The target is a type II toxin-antitoxin system RelE/ParE family toxin from Oscillospiraceae.

Target sequence: MKYNVVFEQLAENDLTDIFEYICNKLHEPETAVRIYRSLKKDILSLETMPFRFALLEEKPYKSMGVRCIAIENYTAFYIPDNNTKTVHILRVLYNRRDWQAIL

Starting antibody Fv, numbered sequentially along each chain: VH: QVQLVQSGAEVKKPGASVKVSCKASGYSFTLSIINWVRQATGQGLEWMGGMNINNGYKGYAQKFQGRVTMTTNTAISTAYMELSSLRSEDTAVYYCVRGNLADLLLGGYGGYAPWGQGTLVTVSS VL: QSVLTQPPSASGTPGQRVTISCSGSSSNIGILGMSWYQQLPGTAPKLLIYSSNKRPSGVPDRFSGSKSGTSASLAIGGLQSEDEADYYCAAGDYDNPLVWVFGGGTRLTVL

Computed backbone of the complex, before any changes:
């Protein structure tokens, strides 16, 4: 059973920002490409069994249905929709401390 | 184009129940919070309850706890609100209103639109 | 009694600026942002402002919102006769974001 993984605009912006930071600010273009590809690959793995990760415990996120997946030092926040077989990727964030403050 | 179309006006006697429907089109129904709001003639807006269609979580105004039931039929993109034990004070226009769940979470909290056209429920003997 | 308090009425003349206040009674109300709805006579409410100061597409920039603490304000610049309507503030509860509350409404008259 496959879900369609859809990146919301802010999640696309987050991926671009991550790439540009590593590539331009850290001057590591090879690392930027590797991290970008790794993030995309692991996030796309949500096309199967997207409910396997728990809801965030923090209010207000739990009642809103937000789940997350950890990928290296990054976290992707998402909502699966079983009716449309779609997974909506909301944000992709680096700083673990900031992920609870985004929503 | 997102629309919410509600069922037609109803006349009920005290003690009966009413079930109002709200059919969504144009967006994914299950990526939604659906709220129910009523307004008696000449009065303000009164939130009754809301349902996160994505996960089934519900919230109710304390005033309506025990009298309001919210359900869905996702196959036809329709939400329902049933109000039981009707009294004359329940005479009002009942609205459904949608929030896009992703938008609400991405810095758009409180951005509930569109509203249904409203359903007049009249309770009289 | 509403958790969100609005003046019951406001008035202004065409071209002027009018503000409508909304005061919350709890620190949890409105943390996620305040919203404003316009209701013209005989119609469903319309979203004017969300997240305290954001306008949806199609709402003129003469409508603006702000928030300070548990209080919010709607400003209508360049007042027009068609702005005569009821205005409601609304907010959620931070601990239970499915909860939604409205102010009592403000009847705006354009003189």
């Amino acid at each position: 059973m496959k879900y369609n993984v859809v990146f919301e605009q802010l999640a696309e912006n987050d991926l671009t920002d991550i790439f540009e930071y590593i590539c331009n600010k850290l001057h590591e273009p090879e690392t930027a490409v590797r991290i970008y590809r790794s993030l995309k690959k692991d996030i796309l793995s949500l096309e199967t069994m997207p409910f396997r990760f728990a809801l965030l415990e923090e209010k207000p996120y739990k009642s809103m249905g937000v789940r997350c997946i950890a990928i290296e030092n990054y976290t992707a926040f998402y909502i699966p929709d079983n009716n449309t077989k779609t997974v909506h990727i909301l944000r992709v964030l680096y700083n673990r401390r900031d992920w609870q403050a985004i929503l | 184009q997102v629309q919410l179309v509600q069922s037609g006006a109803e006349v009920k006697k005290p003690g009966a129940s009413v079930k109002v429907s709200c059919k969504a089109s144009g967006y994914s129904f299950t990526l939604s919070i659906i709220n129910w709001v009523r307004q008696a003639t000449g009065q303000g807006l009164e939130w009754m309850g809301g349902m996160n269609i994505n996960n089934g979580y519900k919230g109710y105004a304390q005033k309506f706890q025990g009298r309001v039931t919210m359900t869905t039929n996702t196959a036809i993109s329709t939400a329902y609100m049933e109000l039981s034990s009707l009294r004359s004070e329940d005479t009002a226009v009942y609205y459904c209103v949608r929030g896009n769940l992703a938008d609400l979470l991405l810095g758009g909290y409180g951005g509930y639109a569109p509203w249904g056209q409203g359903t007049l429920v009249t309770v009289s003997s | 009694q509403s958790v969100l308090t609005q003046p019951p009425s406001a008035s202004g003349t065409p071209g002027q600026r009018v503000t409508i206040s909304c005061s919350g009674s709890s620190s949890n109300i409105g943390i996620l942002g305040m919203s404003w709805y316009q209701q013209l006579p005989g119609t469903a409410p319309k979203l004017l402002i969300y997240s305290s100061n954001k306008r949806p597409s199609g709402v003129p920039d003469r409508f603006s919102g702000s928030k300070s603490g548990t209080s919010a304000s709607l400003a209508i610049g360049g007042l027009q006769s068609e702005d005569e309507a009821d205005y409601y503030c609304a907010a959620g509860d931070y601990d239970n974001p499915l909860v939604w509350v409205f102010g009592g409404g403000t009847r705006l008259t354009v003189l």

All structures and outcomes here are computed predictions, unverified by experiment.

Does VL Y94R+D95S undermine the starting design's hold on the target?

Prediction: Yes, it undermines it. In CDR-L3, Y94 rests on target P60 and D95 grazes target K59. The mutant cannot be placed reliably, so its contacts are unknown. Adding positive charge and removing negative charge beside a lysine may be unfavorable. The starting design remains the current lead.

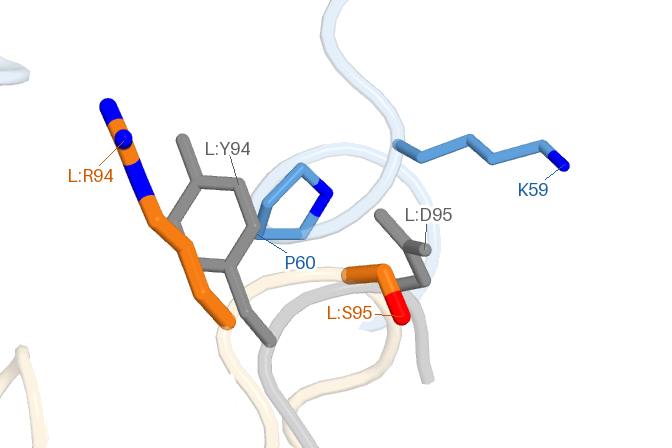
VL Y94R+D95S near target K59 and P60, with old side chains gray, new ones orange and target residues blue. Here and below, any dashes link polar atoms that lie close in one sampled model; only those that persist from model to model count as bonds in the text.

Is VH N54K expected to be the better binder?

Prediction: No, worse. N54 in CDR-H2 hydrogen-bonds to the backbone of target P80. Lysine is longer and charged, so it probably cannot copy that close polar contact, and the mutant has no dependable pose.

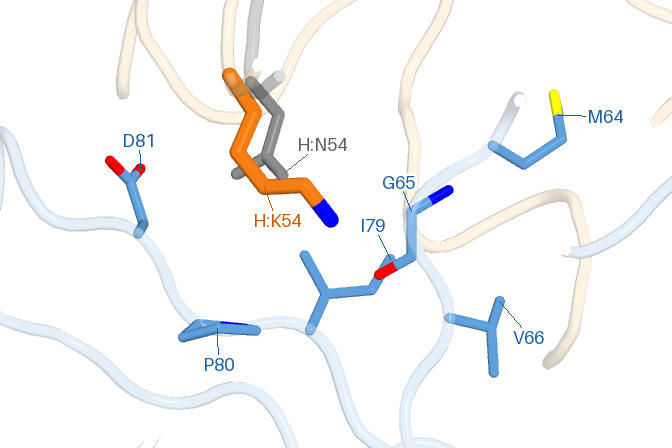
VH N54K laid onto the earlier pose, near target I79, P80 and D81.

True or false: VH S28H+Y57E+L104M would cost the binder some of its binding.

Prediction: True, binding is lost. S28 hydrogen-bonds to target D81, Y57 lies against target S63, and L104 skims target M64. With all three CDRs of VH altered and the pose uncertain, no single edit can be blamed.

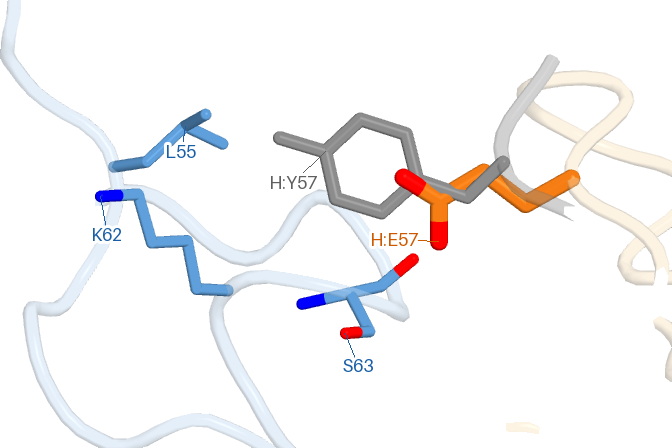
VH Y57E near target L55, K62 and S63.

Good or bad for binding: VH N52L?

Prediction: Bad. N52 in CDR-H2 hydrogen-bonds to the backbone of target S63 and M64. Leucine is similar in size but has no polar group to offer, which may explain why the mutant finds no convincing pose.

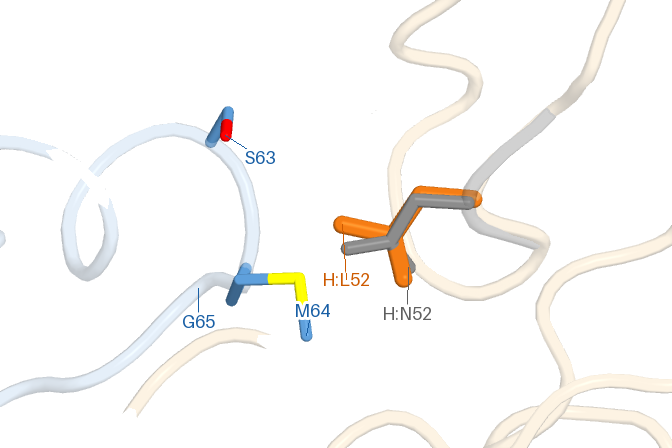
VH N52L laid onto the earlier pose, near target S63, M64 and G65.

Does VH I33L+Y57P weaken what the current lead does well?

Prediction: Yes, it weakens it. I33 and Y57 cover the neighboring target helix residues M64 and S63, respectively. Leucine reshapes the first contact, while proline removes an aromatic ring and constrains the backbone. Either could account for the unsettled pose.

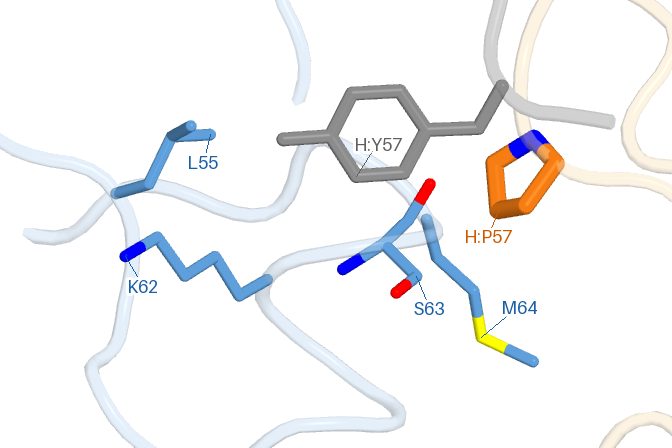
VH Y57P near target K62, S63 and M64.

Is VH I33Y+L101Y+A102I expected to bind better?

Prediction: No, worse. I33 and L101 meet target M64, L101 also reaches target I79, and A102 brushes target E8 and L90. All three replacements are bulkier, so crowding is plausible, though no reliable pose confirms it.

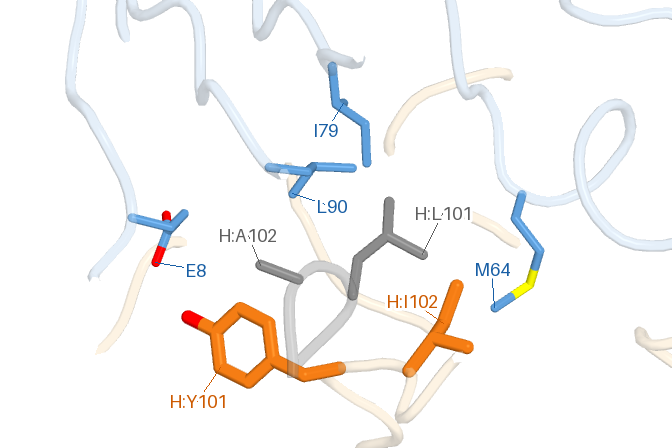
VH L101Y+A102I laid onto the earlier pose, near target E8, M64, I79 and L90.

True or false: VH S28E+L31F+L106G would sacrifice some binding.

Prediction: False; it gains binding and becomes the current lead. In CDR-H1, position 28 switches its hydrogen bond from target D81 to H88, and F31 adds target I79 to the H88 contact that leucine made. In CDR-H3, glycine gives up L106's packing against target E8, L10, L90 and R91.

Nearby, VH A102 now meets target E8, VH L101 leaves target M64, and VH L105 moves from target M64 and V66 to F77 and L90. Removing the bulky L106 may let the loop settle against these hydrophobic strand residues, but the three edits share the credit.

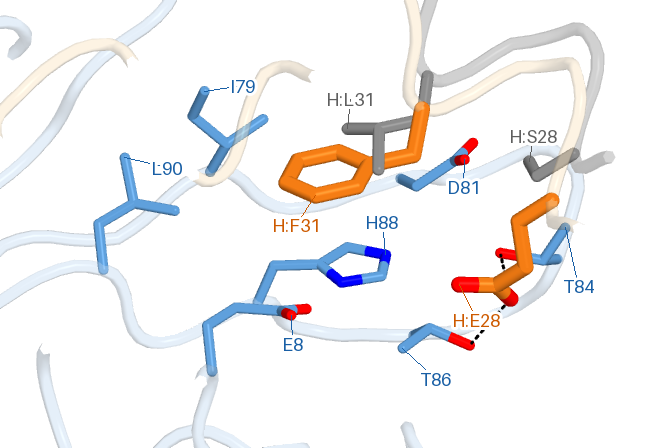
VH S28E+L31F near target I79, D81 and H88.

Good or bad for binding: VH G106S + VL L98I?

Prediction: Neither good nor bad. Serine, like glycine, only grazes target L10 and R91. VL I98 has less contact with target M64 than leucine did, while VH E28 gains target T84. These modest changes appear tolerated, and the current lead stays.

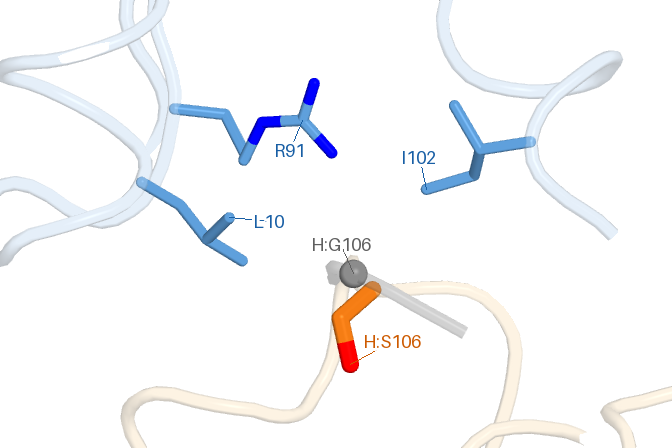
VH G106S near target L10, R91 and I102.

Does VH E28D+N52I + VL P97I undermine the current lead's binding?

Prediction: Yes, severely. VH E28 hydrogen-bonds to target H88, VH N52 now only skims target M64, and VL P97 sits against target P60 and M64. Aspartate shortens the reach toward H88, and losing proline may loosen CDR-L3. Without a trustworthy pose, the cause stays open.

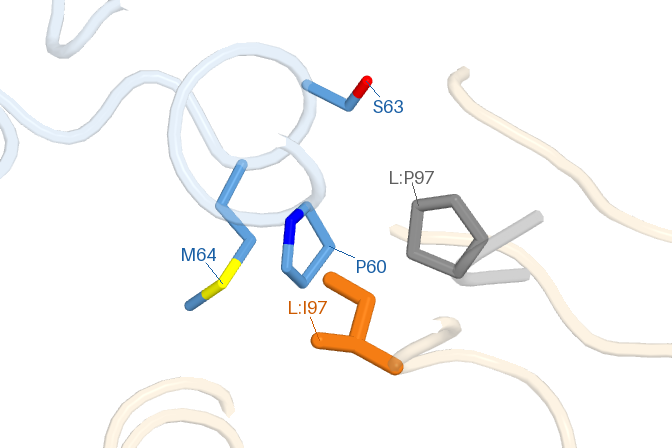
VL P97I near target P60, S63 and M64.

Is VH F31Y+L104D likely to be the better binder?

Prediction: No, far worse, and its placement is unclear. F31 lies against target I79 and H88, and L104 now packs against target M64. Both edits bring polar groups to largely nonpolar contacts. Burying aspartate beside methionine could be especially costly.

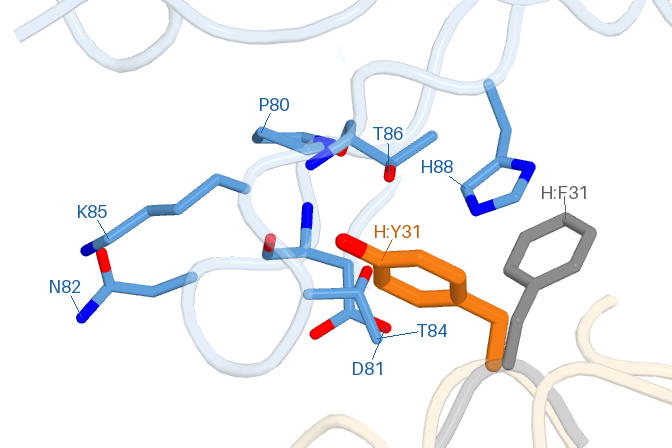
VH F31Y laid onto the earlier pose, near target D81, T86 and H88.

True or false: VH E28N+T30W+F31H would cost the binder some binding.

Prediction: True, much binding is lost, and no clear pose emerges. These CDR-H1 edits disturb E28's hydrogen bond to target H88, T30's hydrogen bond to target D81 and contact with N83, and F31's packing against target I79 and H88. Their effects cannot be separated.

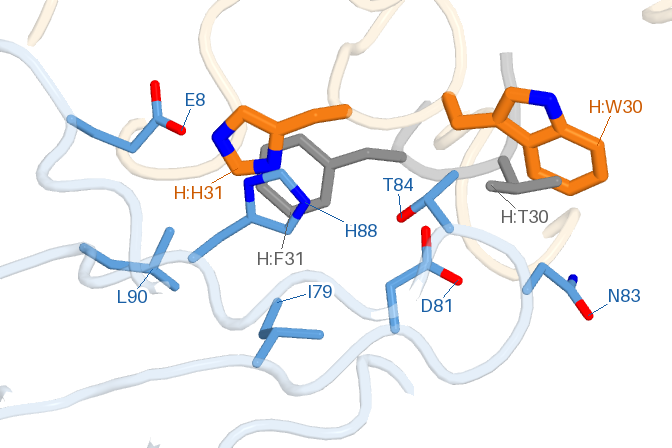
VH T30W+F31H near target I79, D81, N83 and H88.

Good or bad for binding: VH F31L?

Prediction: Very bad. Restoring the original leucine removes the ring covering target I79 and H88 and leaves the pose unresolved. In this background, with glutamate at VH 28, the larger hydrophobic surface appears important.

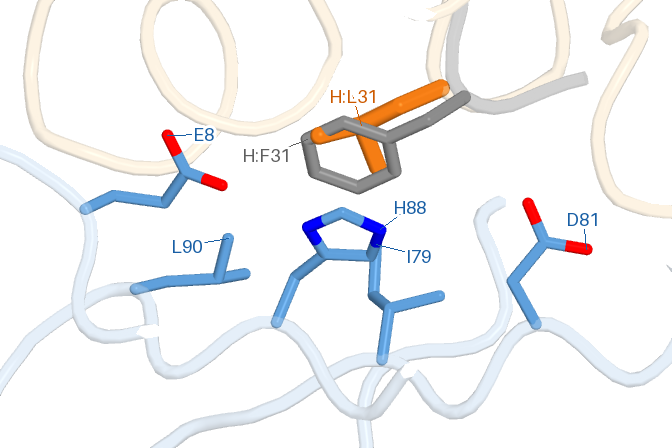
VH F31L near target E8, I79 and H88.

Does VH T30R+Y109W erode the current lead's hold?

Prediction: Yes, greatly, and the mutant lacks a credible pose. T30 hydrogen-bonds to target D81, while Y109 in CDR-H3 lightly touches target M64. Arginine could pair with aspartate in principle, but it may be too long here, or tryptophan may be too bulky.

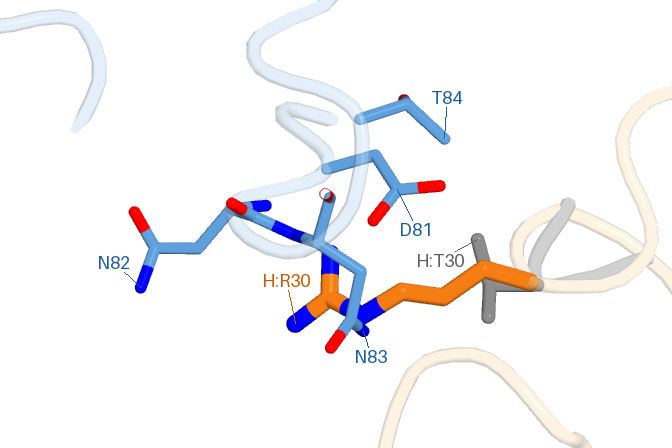
VH T30R laid onto the earlier pose, near target D81, N83 and T84.

Is VH N54K expected to bind better in this background?

Prediction: No, far worse, again without a dependable pose. N54 now only brushes target I79, P80, D81 and N83, so a lost hydrogen bond cannot explain both results. Lysine's length or charge probably suits this site poorly.

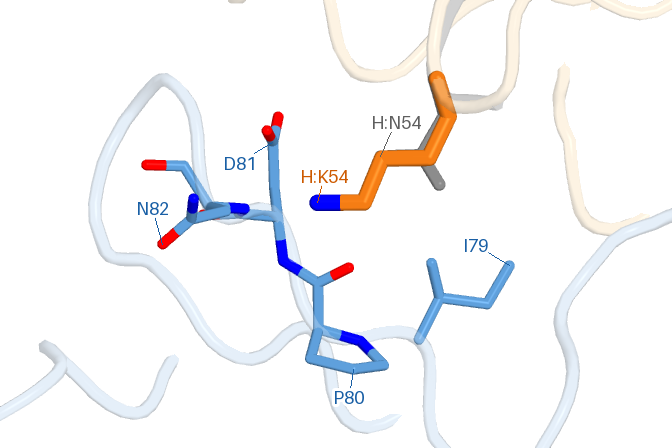
VH N54K laid onto the earlier pose, near target I79, P80, D81 and N82.

True or false: VH L105I would give up some binding.

Prediction: True, binding is lost. L105 nestles among target Y61, F77, L90, R91 and L103, and its backbone hydrogen-bonds to R91. Isoleucine keeps only L90 and shifts toward target M64 and V66, while VH L104 loses M64. Branching nearer the backbone seems to spoil the fit despite similar hydrophobicity.

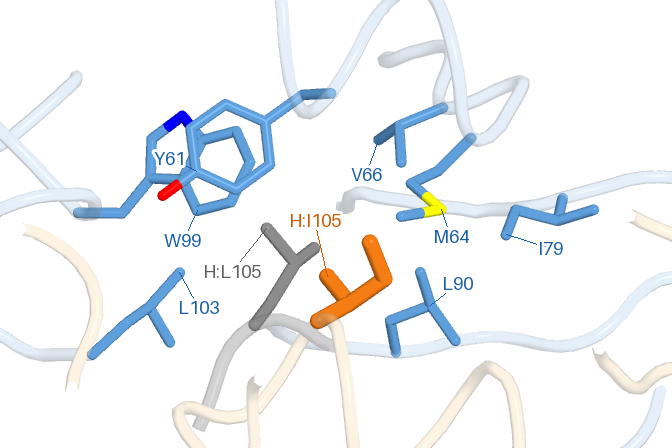
VH L105I near target Y61, M64, V66, L90 and L103.

Good or bad for binding: VH E28F?

Prediction: Good, and it becomes the current lead. Phenylalanine replaces the hydrogen bond to target H88 with packing against it. VH F31 gains target E8, while VH L105 loses target L103. A nonpolar ring may suit the histidine better than a charged group that must shed water to bind.

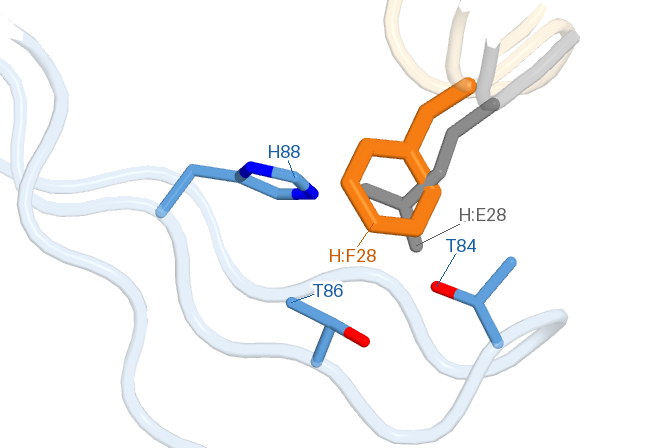
VH E28F near target T84, T86 and H88.

Does VH F31L + VL Y94I undermine what the current lead does well?

Prediction: No, it builds on it and becomes the current lead. VH L31 keeps target I79 and H88 but gives up E8 and L90. VL I94 only grazes target K59 and P60, whereas tyrosine rested on P60. These reduced contacts do not explain the gain. F31L alone was very harmful earlier, so either VH F28 now makes a second ring unnecessary or VL Y94I compensates.

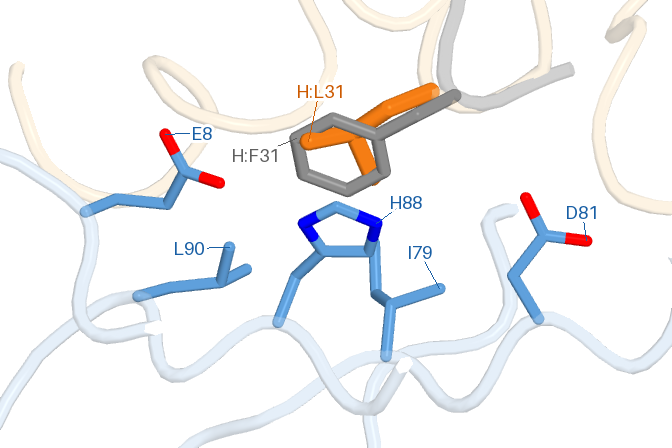
VH F31L near target E8, I79, H88 and L90.

This last mutant is the best overall, predicted to bind far better than the start and with a confidently modelled interface. Its net edits are VH S28F+L106G and VL Y94I.

Final sequence: VH: QVQLVQSGAEVKKPGASVKVSCKASGYFFTLSIINWVRQATGQGLEWMGGMNINNGYKGYAQKFQGRVTMTTNTAISTAYMELSSLRSEDTAVYYCVRGNLADLLGGGYGGYAPWGQGTLVTVSS VL: QSVLTQPPSASGTPGQRVTISCSGSSSNIGILGMSWYQQLPGTAPKLLIYSSNKRPSGVPDRFSGSKSGTSASLAIGGLQSEDEADYYCAAGDIDNPLVWVFGGGTRLTVL

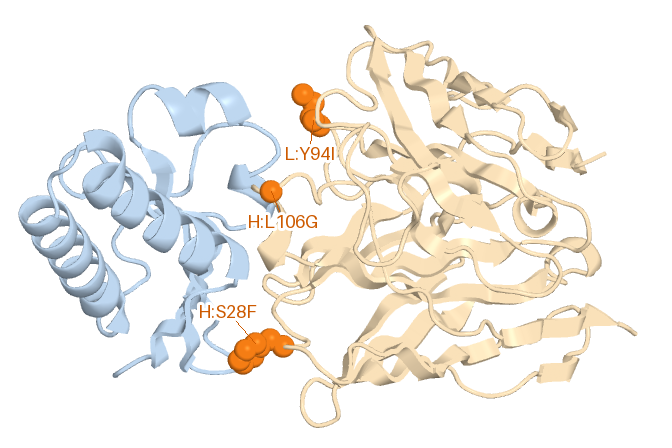
The final complex, with the target pale blue, the binder pale orange and side chains that differ from the start as orange spheres.

The predictions favor hydrophobic coverage of the target's strands. VH 105 needs leucine's shape to fit among target Y61, V66, F77, L90, R91 and L103, with its backbone bonded to R91, and a small residue at VH 106 accompanies that fit. Target H88 and I79 suit phenylalanine at VH 28 and leucines at VH 31 and 101. Target M64 and P60 are covered by nonpolar or aromatic side chains at VH 33, 104 and 109 and VL 32, 97 and 98.

Short polar residues complete the modelled interface: VH T30 bonds to target D81, VH N55 bonds to the backbone of target S63, and VL D95 forms a salt bridge with target K59. The predictions argue against isoleucine at VH 105, lysine at VH 54, leucine at VH 52, and shrinking VH 31 while VH 28 is glutamate. More tentatively, since those edits came in groups, they discourage added bulk or charge around target M64.